# An antibody Fv against a bacterial HxlR-type helix-turn-helix protein

The target was a bacterial protein containing an HxlR-type helix-turn-helix domain, and the sequence used may cover only part of it. The site was mostly helical, mixing hydrophobic side chains with several lysines.

Target sequence: MIYNKKALFLYHVSFSIVGVKEGSILSKVDSINQECPMEIALNLLSGKWRLKILYYLLKGESIHFNQLQRLLGDITTKVLTAQLRILEEAGIVSRVVYDESPIRVKYSMTDTGKTLIPLMTELCNWGKTYKKSRL

Starting Fv: VH: QVQLVQSGAEVKKPGASVKVSCKAFGYTFTDDDIHWVRQAPGQGLEWVGWIFPYFGLTNYAQKFQGRVTMTRDTSISTAYMELSRLRSDDTAVYYCARSENLLRWLDIWGQGTMVTVSS VL: DIQMTQSPSSVSASVGDRVTIACRASESIYSFLNWYQQRPGKAPQLLIYAASKLQSGVPSRFSGSGSGTDFTLTINSLQPEDFATYYCQQGLSSPPTFGGGTKLEIK

In silico complex, binder last:
């Protein structure tokens, strides 16, 4: 069975998160969130380079900065650094500095970051089903 | 029906290159990854790399870095694997296989392409 | 790389038997473990994904279990067509890695 694409998905996710415990949960949501949980997730995942970076990291384990930059093509060092910082600060990607000559830096998904695998898979599955239903 | 159809067997000399094709039928070629896996005679399965046709993104096993190139032609729904500077221990059946989504299970396999490297 | 160890390397069994094949990962792969069947001269075919989920068209006599590092493929009531080589494969980390295979032979 295919989800009703817009309204059901949005309300289902939001309602499940908010409605667990009326007094306590509603108070936390009001104080934490000027954005809905869906907006938080989408803001973390969206962006031209961020999807490609996540695609490599979710499919591979550890990758050196220069290696990732070459795989992405024409991304500048400044842009790649900024994208990886966003993911690191969000706890999705970890950065490991190797004490070598020259110094080497590797990036990999954290355990939290790996929880994105089923989410991204379901988004892709939904998109495939949606495309098929429009034929 | 979903299927992957590979090019025919190849016999090569050491030092040569080989390019194997993998044509996709029955699904949107750009939606899913194509992996390449090889199997030497009487041996197990060895991963070579993947390509994501939508963006043309690739990743190769360390062992093949610098010798393998994976490409695709989306207009004919075909993936390619080229292996250069062939050695006798590159003799194997080379499979292409589809991976649905990010979970890297290989749900559809090509029939395999035997590549024999001998002097 | 995550090493995948299968045991036994081969097993002899009769039609109707129950067979269990083990697969162990060198570190936790959660449930990102897949099983493939390869008949002689044929390409591998996916049997089980995500440790325990049957691929479409796979008979219910096949089952998978386990999580973390230890996984099991069980075949209930072997049929003649089940005599093949079986591979486990971790799908969590690059490179994806396969077990060494278990050859199931008719007794």

All structures and outcomes here were model predictions, and experiments might show something different. HC and LC mark the binder's heavy and light chains, numbered sequentially rather than by an antibody scheme. Each variant was built on and compared with the baseline, the best design up to that point.

## The CDR-H3 tip and the interface aromatics

The first variant combined HC F52W, F55L and L102V. HC Phe52 had packed against target Tyr55, HC Phe55 against target Lys52, and HC Leu102, in CDR-H3, among target Tyr55, Leu58, Lys59 and Met120. The variant underperformed in silico and could not be placed reliably. Valine may have been too short for that patch, though the other changes could share the blame.

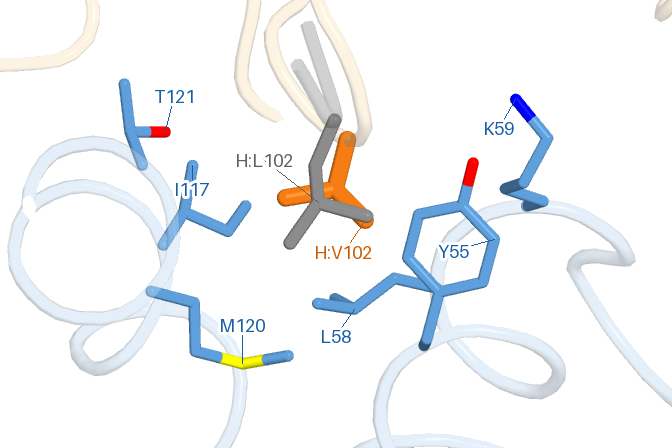
HC L102V is shown with the old side chain in gray, the new one in orange, and target residues including Tyr55, Leu58 and Met120 in blue. Throughout, dashed lines are the polar contacts of just the one model drawn; the text goes by what most predictions agree on, which may be fewer bonds.

HC L102P altered the same leucine, together with LC P96V at a position with no regular target contact. This was predicted to weaken binding, and no dependable pose emerged. Proline offers less hydrophobic reach and may also have distorted the loop.

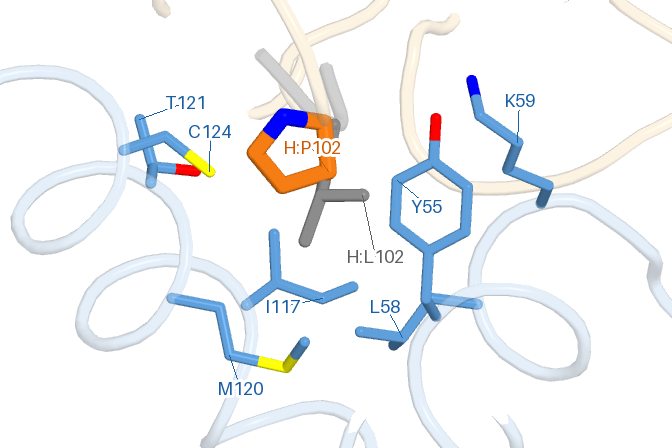
HC L102P is shown beside target Tyr55, Leu58, Met120 and Cys124.

Next, HC F52D put a charge in place of the ring against target Tyr55, while HC L102F enlarged the leucine beside target Leu58 and Met120. The pair was computed to be unfavorable. With the pose uncertain, lost aromatic packing and crowding both remained plausible causes.

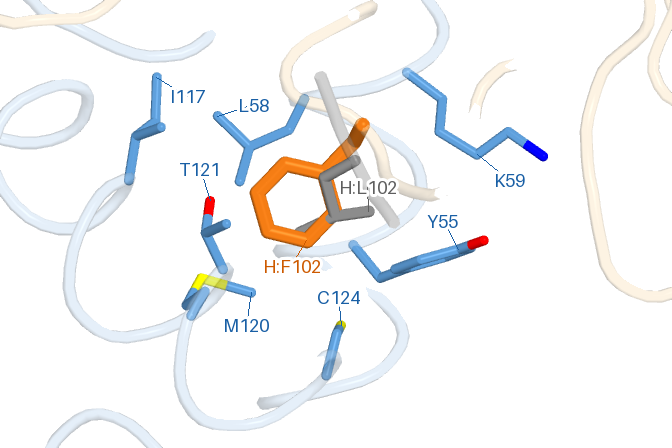
HC L102F is drawn with target Tyr55, Leu58, Lys59 and Met120.

HC L57V shortened a side chain resting on target Tyr56, and HC L102I moved the branch point of the leucine on target Tyr55 and Met120. The result was a predicted loss, with no settled binding mode. Position 102 may have needed leucine's particular shape, although it was never changed alone.

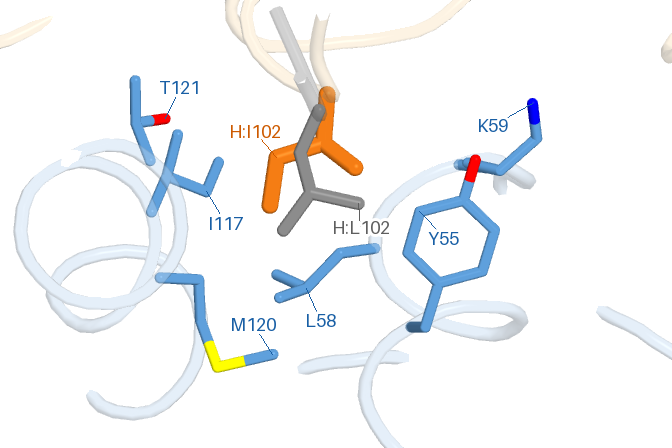
HC L102I appears with target Tyr55, Leu58, Lys59 and Met120.

HC F52R, HC F55S and LC F32L replaced rings touching target Tyr55, Lys52 and Ile117, respectively. Together they were predicted to destabilize the complex. The geometry was unresolved, but removing so much aromatic surface probably cost packing.

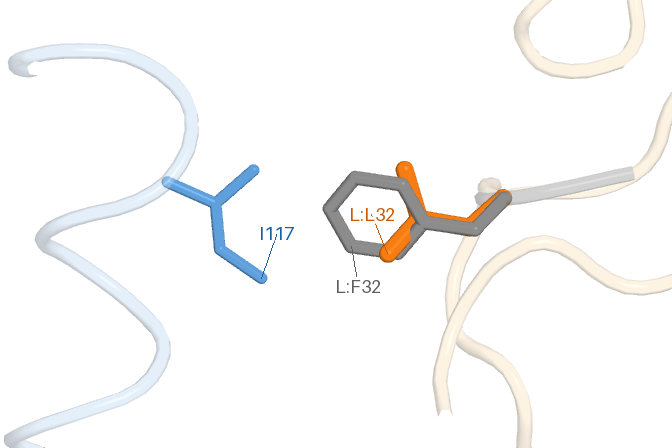
LC F32L is shown near target Ile117, with the variant laid onto the baseline pose.

## The light chain and the Glu61 loop

LC F32Y added a hydroxyl to the ring on target Ile117, and LC S94G removed a side chain that only grazed target Lys59, Gly60 and Glu61. This variant outperformed the starting design in silico and became the baseline. LC Tyr32 touched both target Ile117 and Pro118, while the LC Gly94 backbone hydrogen-bonded to target Glu61. HC Arg104 traded its hydrogen bonds to the target backbone for a salt bridge with target Glu61. Closer engagement of that loop may have helped, as may the broader tyrosine contact.

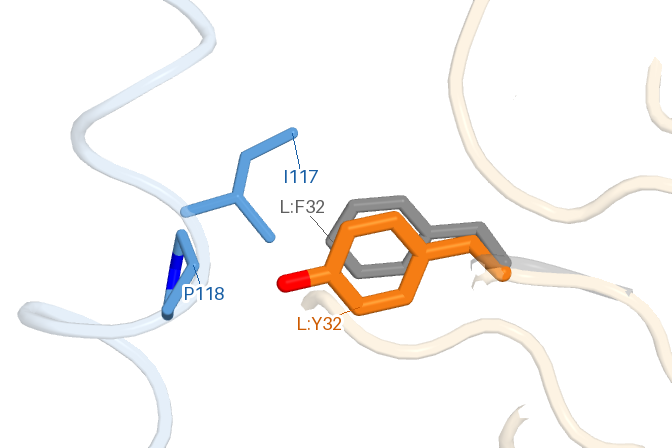
LC F32Y is shown by target Ile117 and Pro118, with the old binder laid onto the new pose.

## CDR-H1, CDR-H2 and the target lysines

HC D31W, HC F55D and LC S31K came next. HC Asp31 had formed a salt bridge with target Lys131, HC Phe55 by then lay against target Tyr56 and Leu71, and LC Ser31 had no consistent partner. The predicted gain was large, and all three changes were carried forward.

HC Trp31 spread across target Lys128, Lys131 and Lys132. HC Asp55 kept the old packing and added a hydrogen bond to target Tyr56, while LC Lys31 made no lasting contact. Lysine's long methylene stem suits an indole face, which plausibly repaid the lost salt bridge.

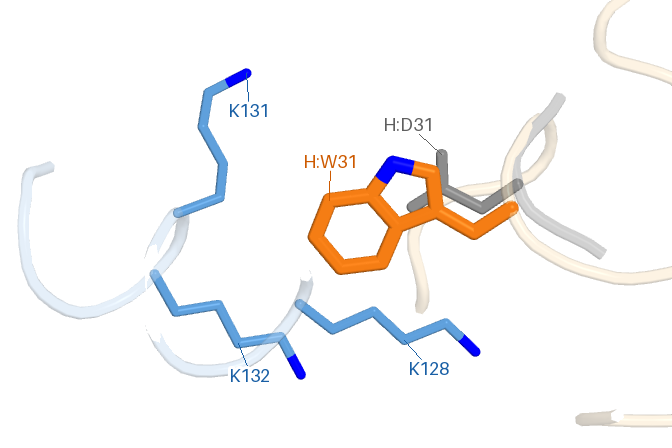
HC D31W is drawn with target Lys128, Lys131 and Lys132.

HC D33Q neutralized an aspartate paired with target Lys59, and HC L57S trimmed a leucine touching target Tyr56, Lys59 and Leu71. Binding was predicted to weaken sharply, and no trustworthy pose was found. Giving up both charge pairing and hydrophobic cover around target Lys59 was a likely cause.

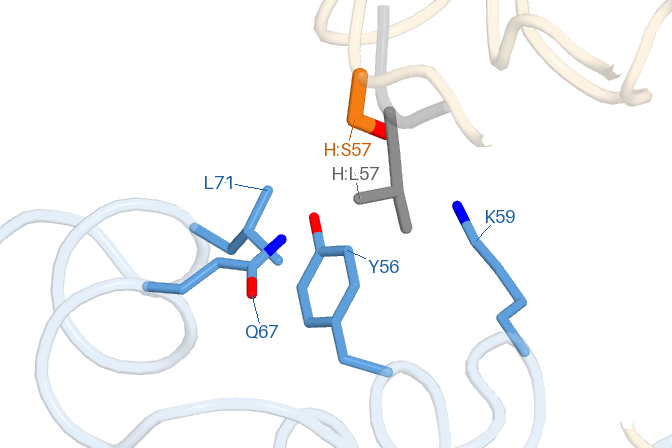
HC L57S appears beside target Tyr56, Lys59, Gln67 and Leu71.

HC D33G removed the same partner of target Lys59, this time with HC L103F, where the leucine had touched target Ile117. The combination was computed to be strongly unfavorable. HC Phe103 reached target Ile117, Pro118 and Thr121, but HC Gly33 held no contact, and HC Trp31 lost target Lys132. The added packing apparently could not make up for the missing salt bridge.

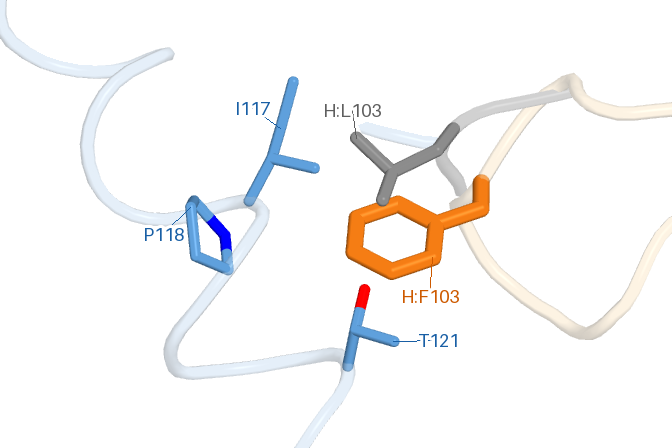
HC L103F is shown with target Ile117, Pro118 and Thr121.

## CDR-H3 and its neighboring loops

HC D55S replaced the aspartate hydrogen-bonded to target Tyr56. Alongside it, HC R104E reversed the charge of an arginine that engaged target Glu61 and the backbone of target Lys59. The variant underperformed badly in silico. Its pose was indeterminate, but repulsion between the two glutamates was a reasonable suspect.

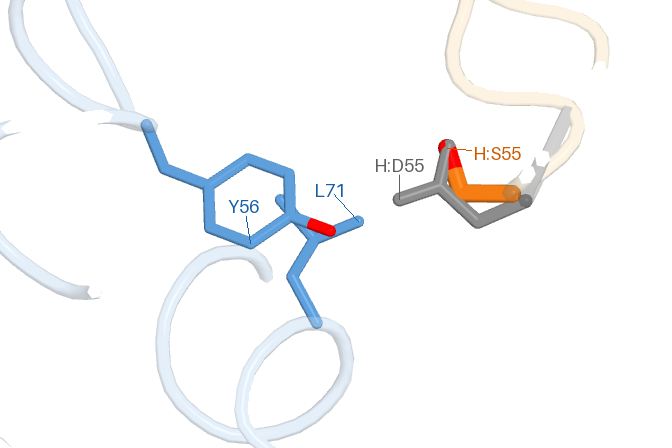
HC D55S is shown near target Tyr56 and Leu71, with the variant superimposed on the baseline pose.

HC W31N, N101G and L102P changed, in turn, the tryptophan on the lysine cluster, an asparagine against target Thr121, and the leucine on target Tyr55, Leu58 and Lys59. A large predicted loss followed, with no clear placement on the target. Hydrophobic surface was removed from two loops, and adjacent glycine and proline may have reshaped CDR-H3.

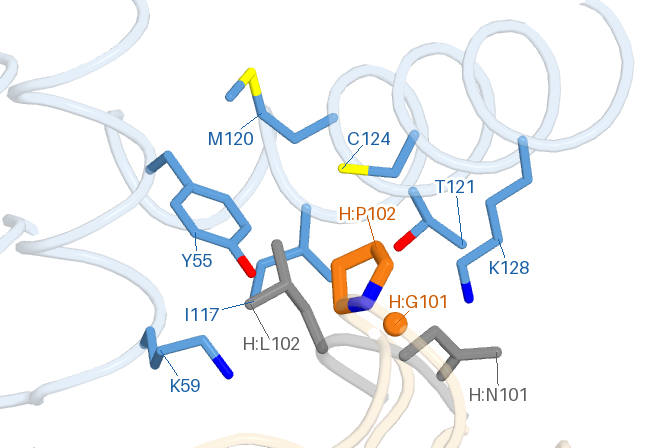
HC L102P and N101G are shown near target Tyr55, Lys59, Met120 and Thr121, with the variant laid onto the baseline pose.

HC W31D and F52D substituted carboxylates for rings lying on the lysine cluster and on target Lys59, respectively. They were predicted to destabilize the complex. Both made salt bridges, HC Asp31 with target Lys131 and HC Asp52 with target Lys59. Exposed ion pairs compete with water, so these may have been worth less than the packing they replaced.

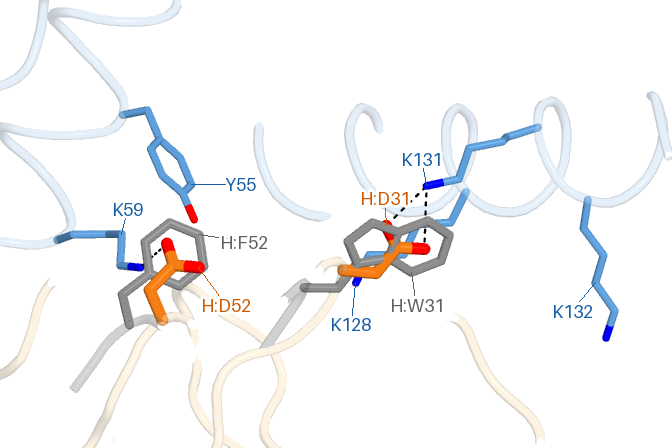
HC W31D and F52D are drawn with target Tyr55, Lys59, Lys128, Lys131 and Lys132.

Another variant combined HC F52M, L57Y and R104N. All three original residues had touched target Lys59, with the leucine also on target Tyr56 and Leu71 and the arginine paired with target Glu61. The set was computed to be unfavorable. HC Met52 lay against target Tyr55, Tyr56 and Lys59, and HC Tyr57 against target Tyr56, Ile63 and Leu71, but HC Asn104 only brushed target Lys59. Losing the arginine's interactions may have outweighed the new packing.

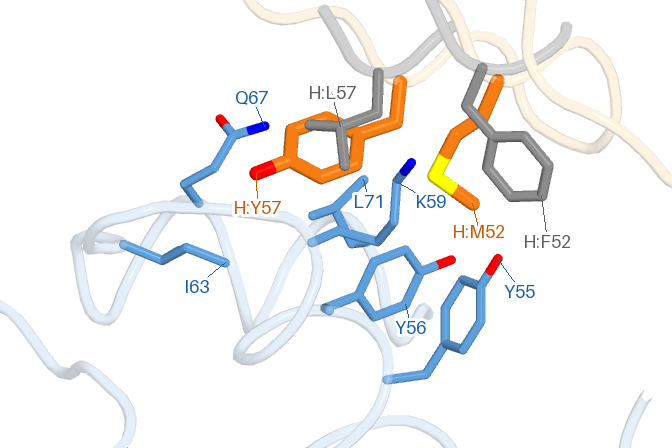
HC L57Y and F52M appear with target Tyr55, Tyr56, Lys59, Ile63 and Leu71.

HC W31D again took the indole off the lysine cluster, now with HC N101L at the residue touching target Thr121. Predicted binding fell steeply. HC Asp31 paired with target Lys131, HC Leu101 touched target Tyr55 instead of Thr121, and HC Glu100 lost its backbone hydrogen bond to target Lys128. A shifted CDR-H3 may have compounded the loss of the tryptophan.

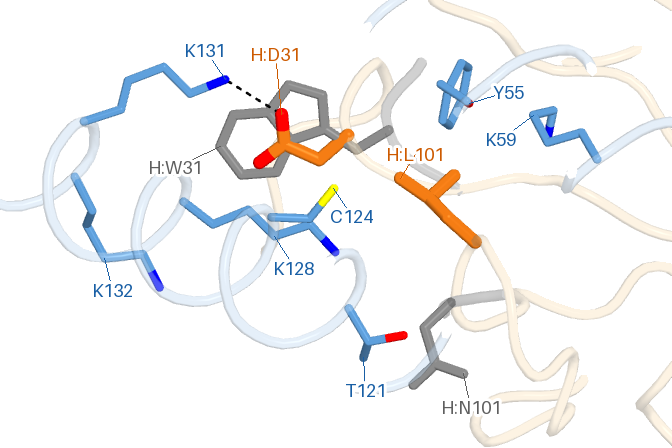
HC W31D and N101L are shown with target Tyr55, Thr121, Lys128 and Lys131.

The same two residues, on the lysine cluster and target Thr121, were then changed by HC W31D and N101D. This variant underperformed in silico. HC Asp101 stayed on target Thr121, while HC Asp31 made only the salt bridge to target Lys131. The smaller predicted penalty suggested that position 101 tolerated a compact polar residue better than leucine.

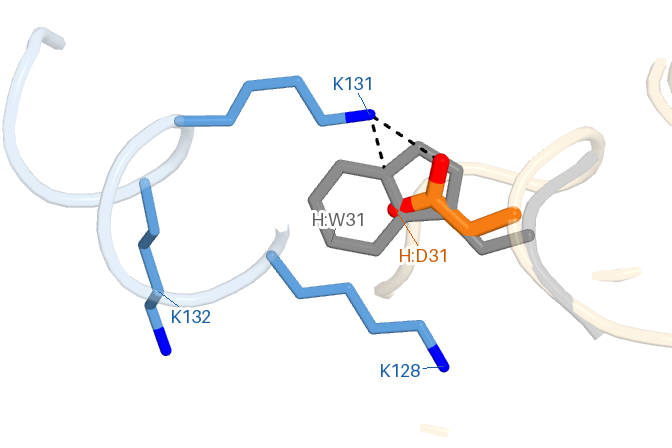
HC W31D is shown beside target Lys128, Lys131 and Lys132.

## The surface around Glu61 and Leu71

HC R104W replaced the arginine bridging to target Glu61, and LC G94H replaced the glycine whose backbone bonded to that same residue. The outcome was a predicted loss. HC Trp104 scarcely reached target Lys59, and LC His94 merely rested against target Glu61. Bulk seemed a poor substitute for polar bonds to that carboxylate.

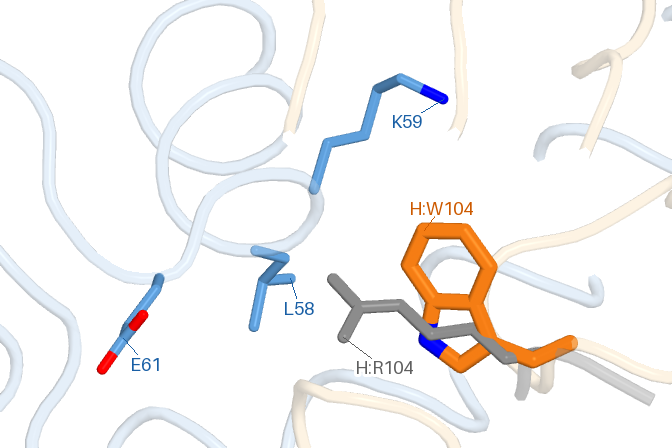
HC R104W is drawn with target Leu58, Lys59 and Glu61.

HC L57F enlarged the leucine on target Tyr56, Lys59 and Leu71, and LC P95K replaced a proline with no persistent target contact. The pair was predicted to strengthen binding, and both changes were kept. HC Phe57 lay against target Tyr56, Gly60, Ile63, Gln67 and Leu71. LC Lys95 packed against target Glu61 without a salt bridge, and HC Arg104 regained its hydrogen bond to the backbone of target Leu58. The ring probably filled its patch more fully, though the lysine's contribution could not be separated.

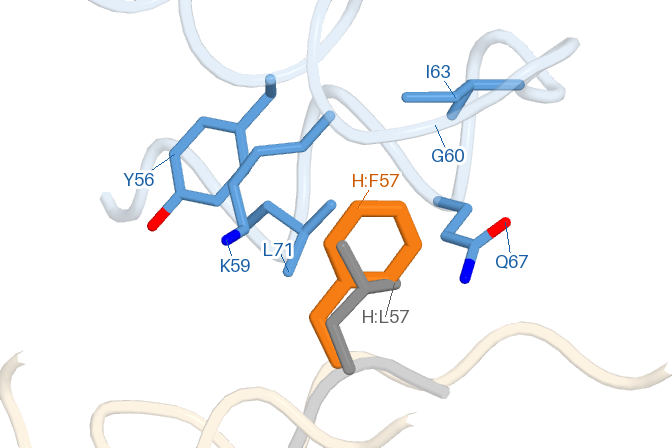
HC L57F is shown among target Tyr56, Gly60, Ile63, Gln67 and Leu71.

## The interface as a whole

The best design carried HC D31W, F55D and L57F with LC S31K, F32Y, S94G and P95K. It far outperformed the start in silico, and its interface was modelled with confidence.

Final Fv: VH: QVQLVQSGAEVKKPGASVKVSCKAFGYTFTWDDIHWVRQAPGQGLEWVGWIFPYDGFTNYAQKFQGRVTMTRDTSISTAYMELSRLRSDDTAVYYCARSENLLRWLDIWGQGTMVTVSS VL: DIQMTQSPSSVSASVGDRVTIACRASESIYKYLNWYQQRPGKAPQLLIYAASKLQSGVPSRFSGSGSGTDFTLTINSLQPEDFATYYCQQGLSGKPTFGGGTKLEIK

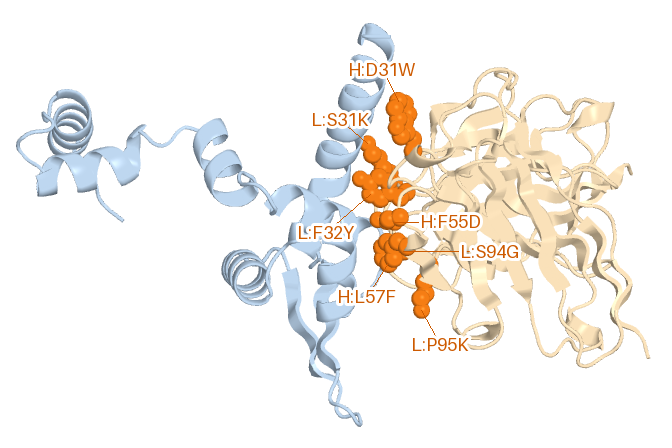
The whole final complex is shown with the target in pale blue, the binder in pale orange, and side chains that differ from the start as orange spheres.

Because changes always came in groups, the preferences at single positions remained inferences. For packing, the predictions favored HC Leu102 against target Tyr55, Leu58 and Met120, HC Phe57 between target Tyr56 and Leu71, and LC Tyr32 on target Ile117. The target's lysines appeared to want both rings and acids, with HC Trp31 and Phe52 lying along them and HC Asp32 and Asp33 pairing with target Lys128 and Lys59, respectively.

The favored polar contacts were HC Asp55 to target Tyr56 and HC Arg104 to the backbone of target Leu58 and Lys59. A small polar residue suited HC position 101, and LC Gly94 and Lys95 suited the target's Glu61 loop. The predictions argued against replacing HC Asp33, Leu102 or Arg104, against shrinking HC position 57, and against trading an aromatic ring for a carboxylate simply because a lysine was nearby.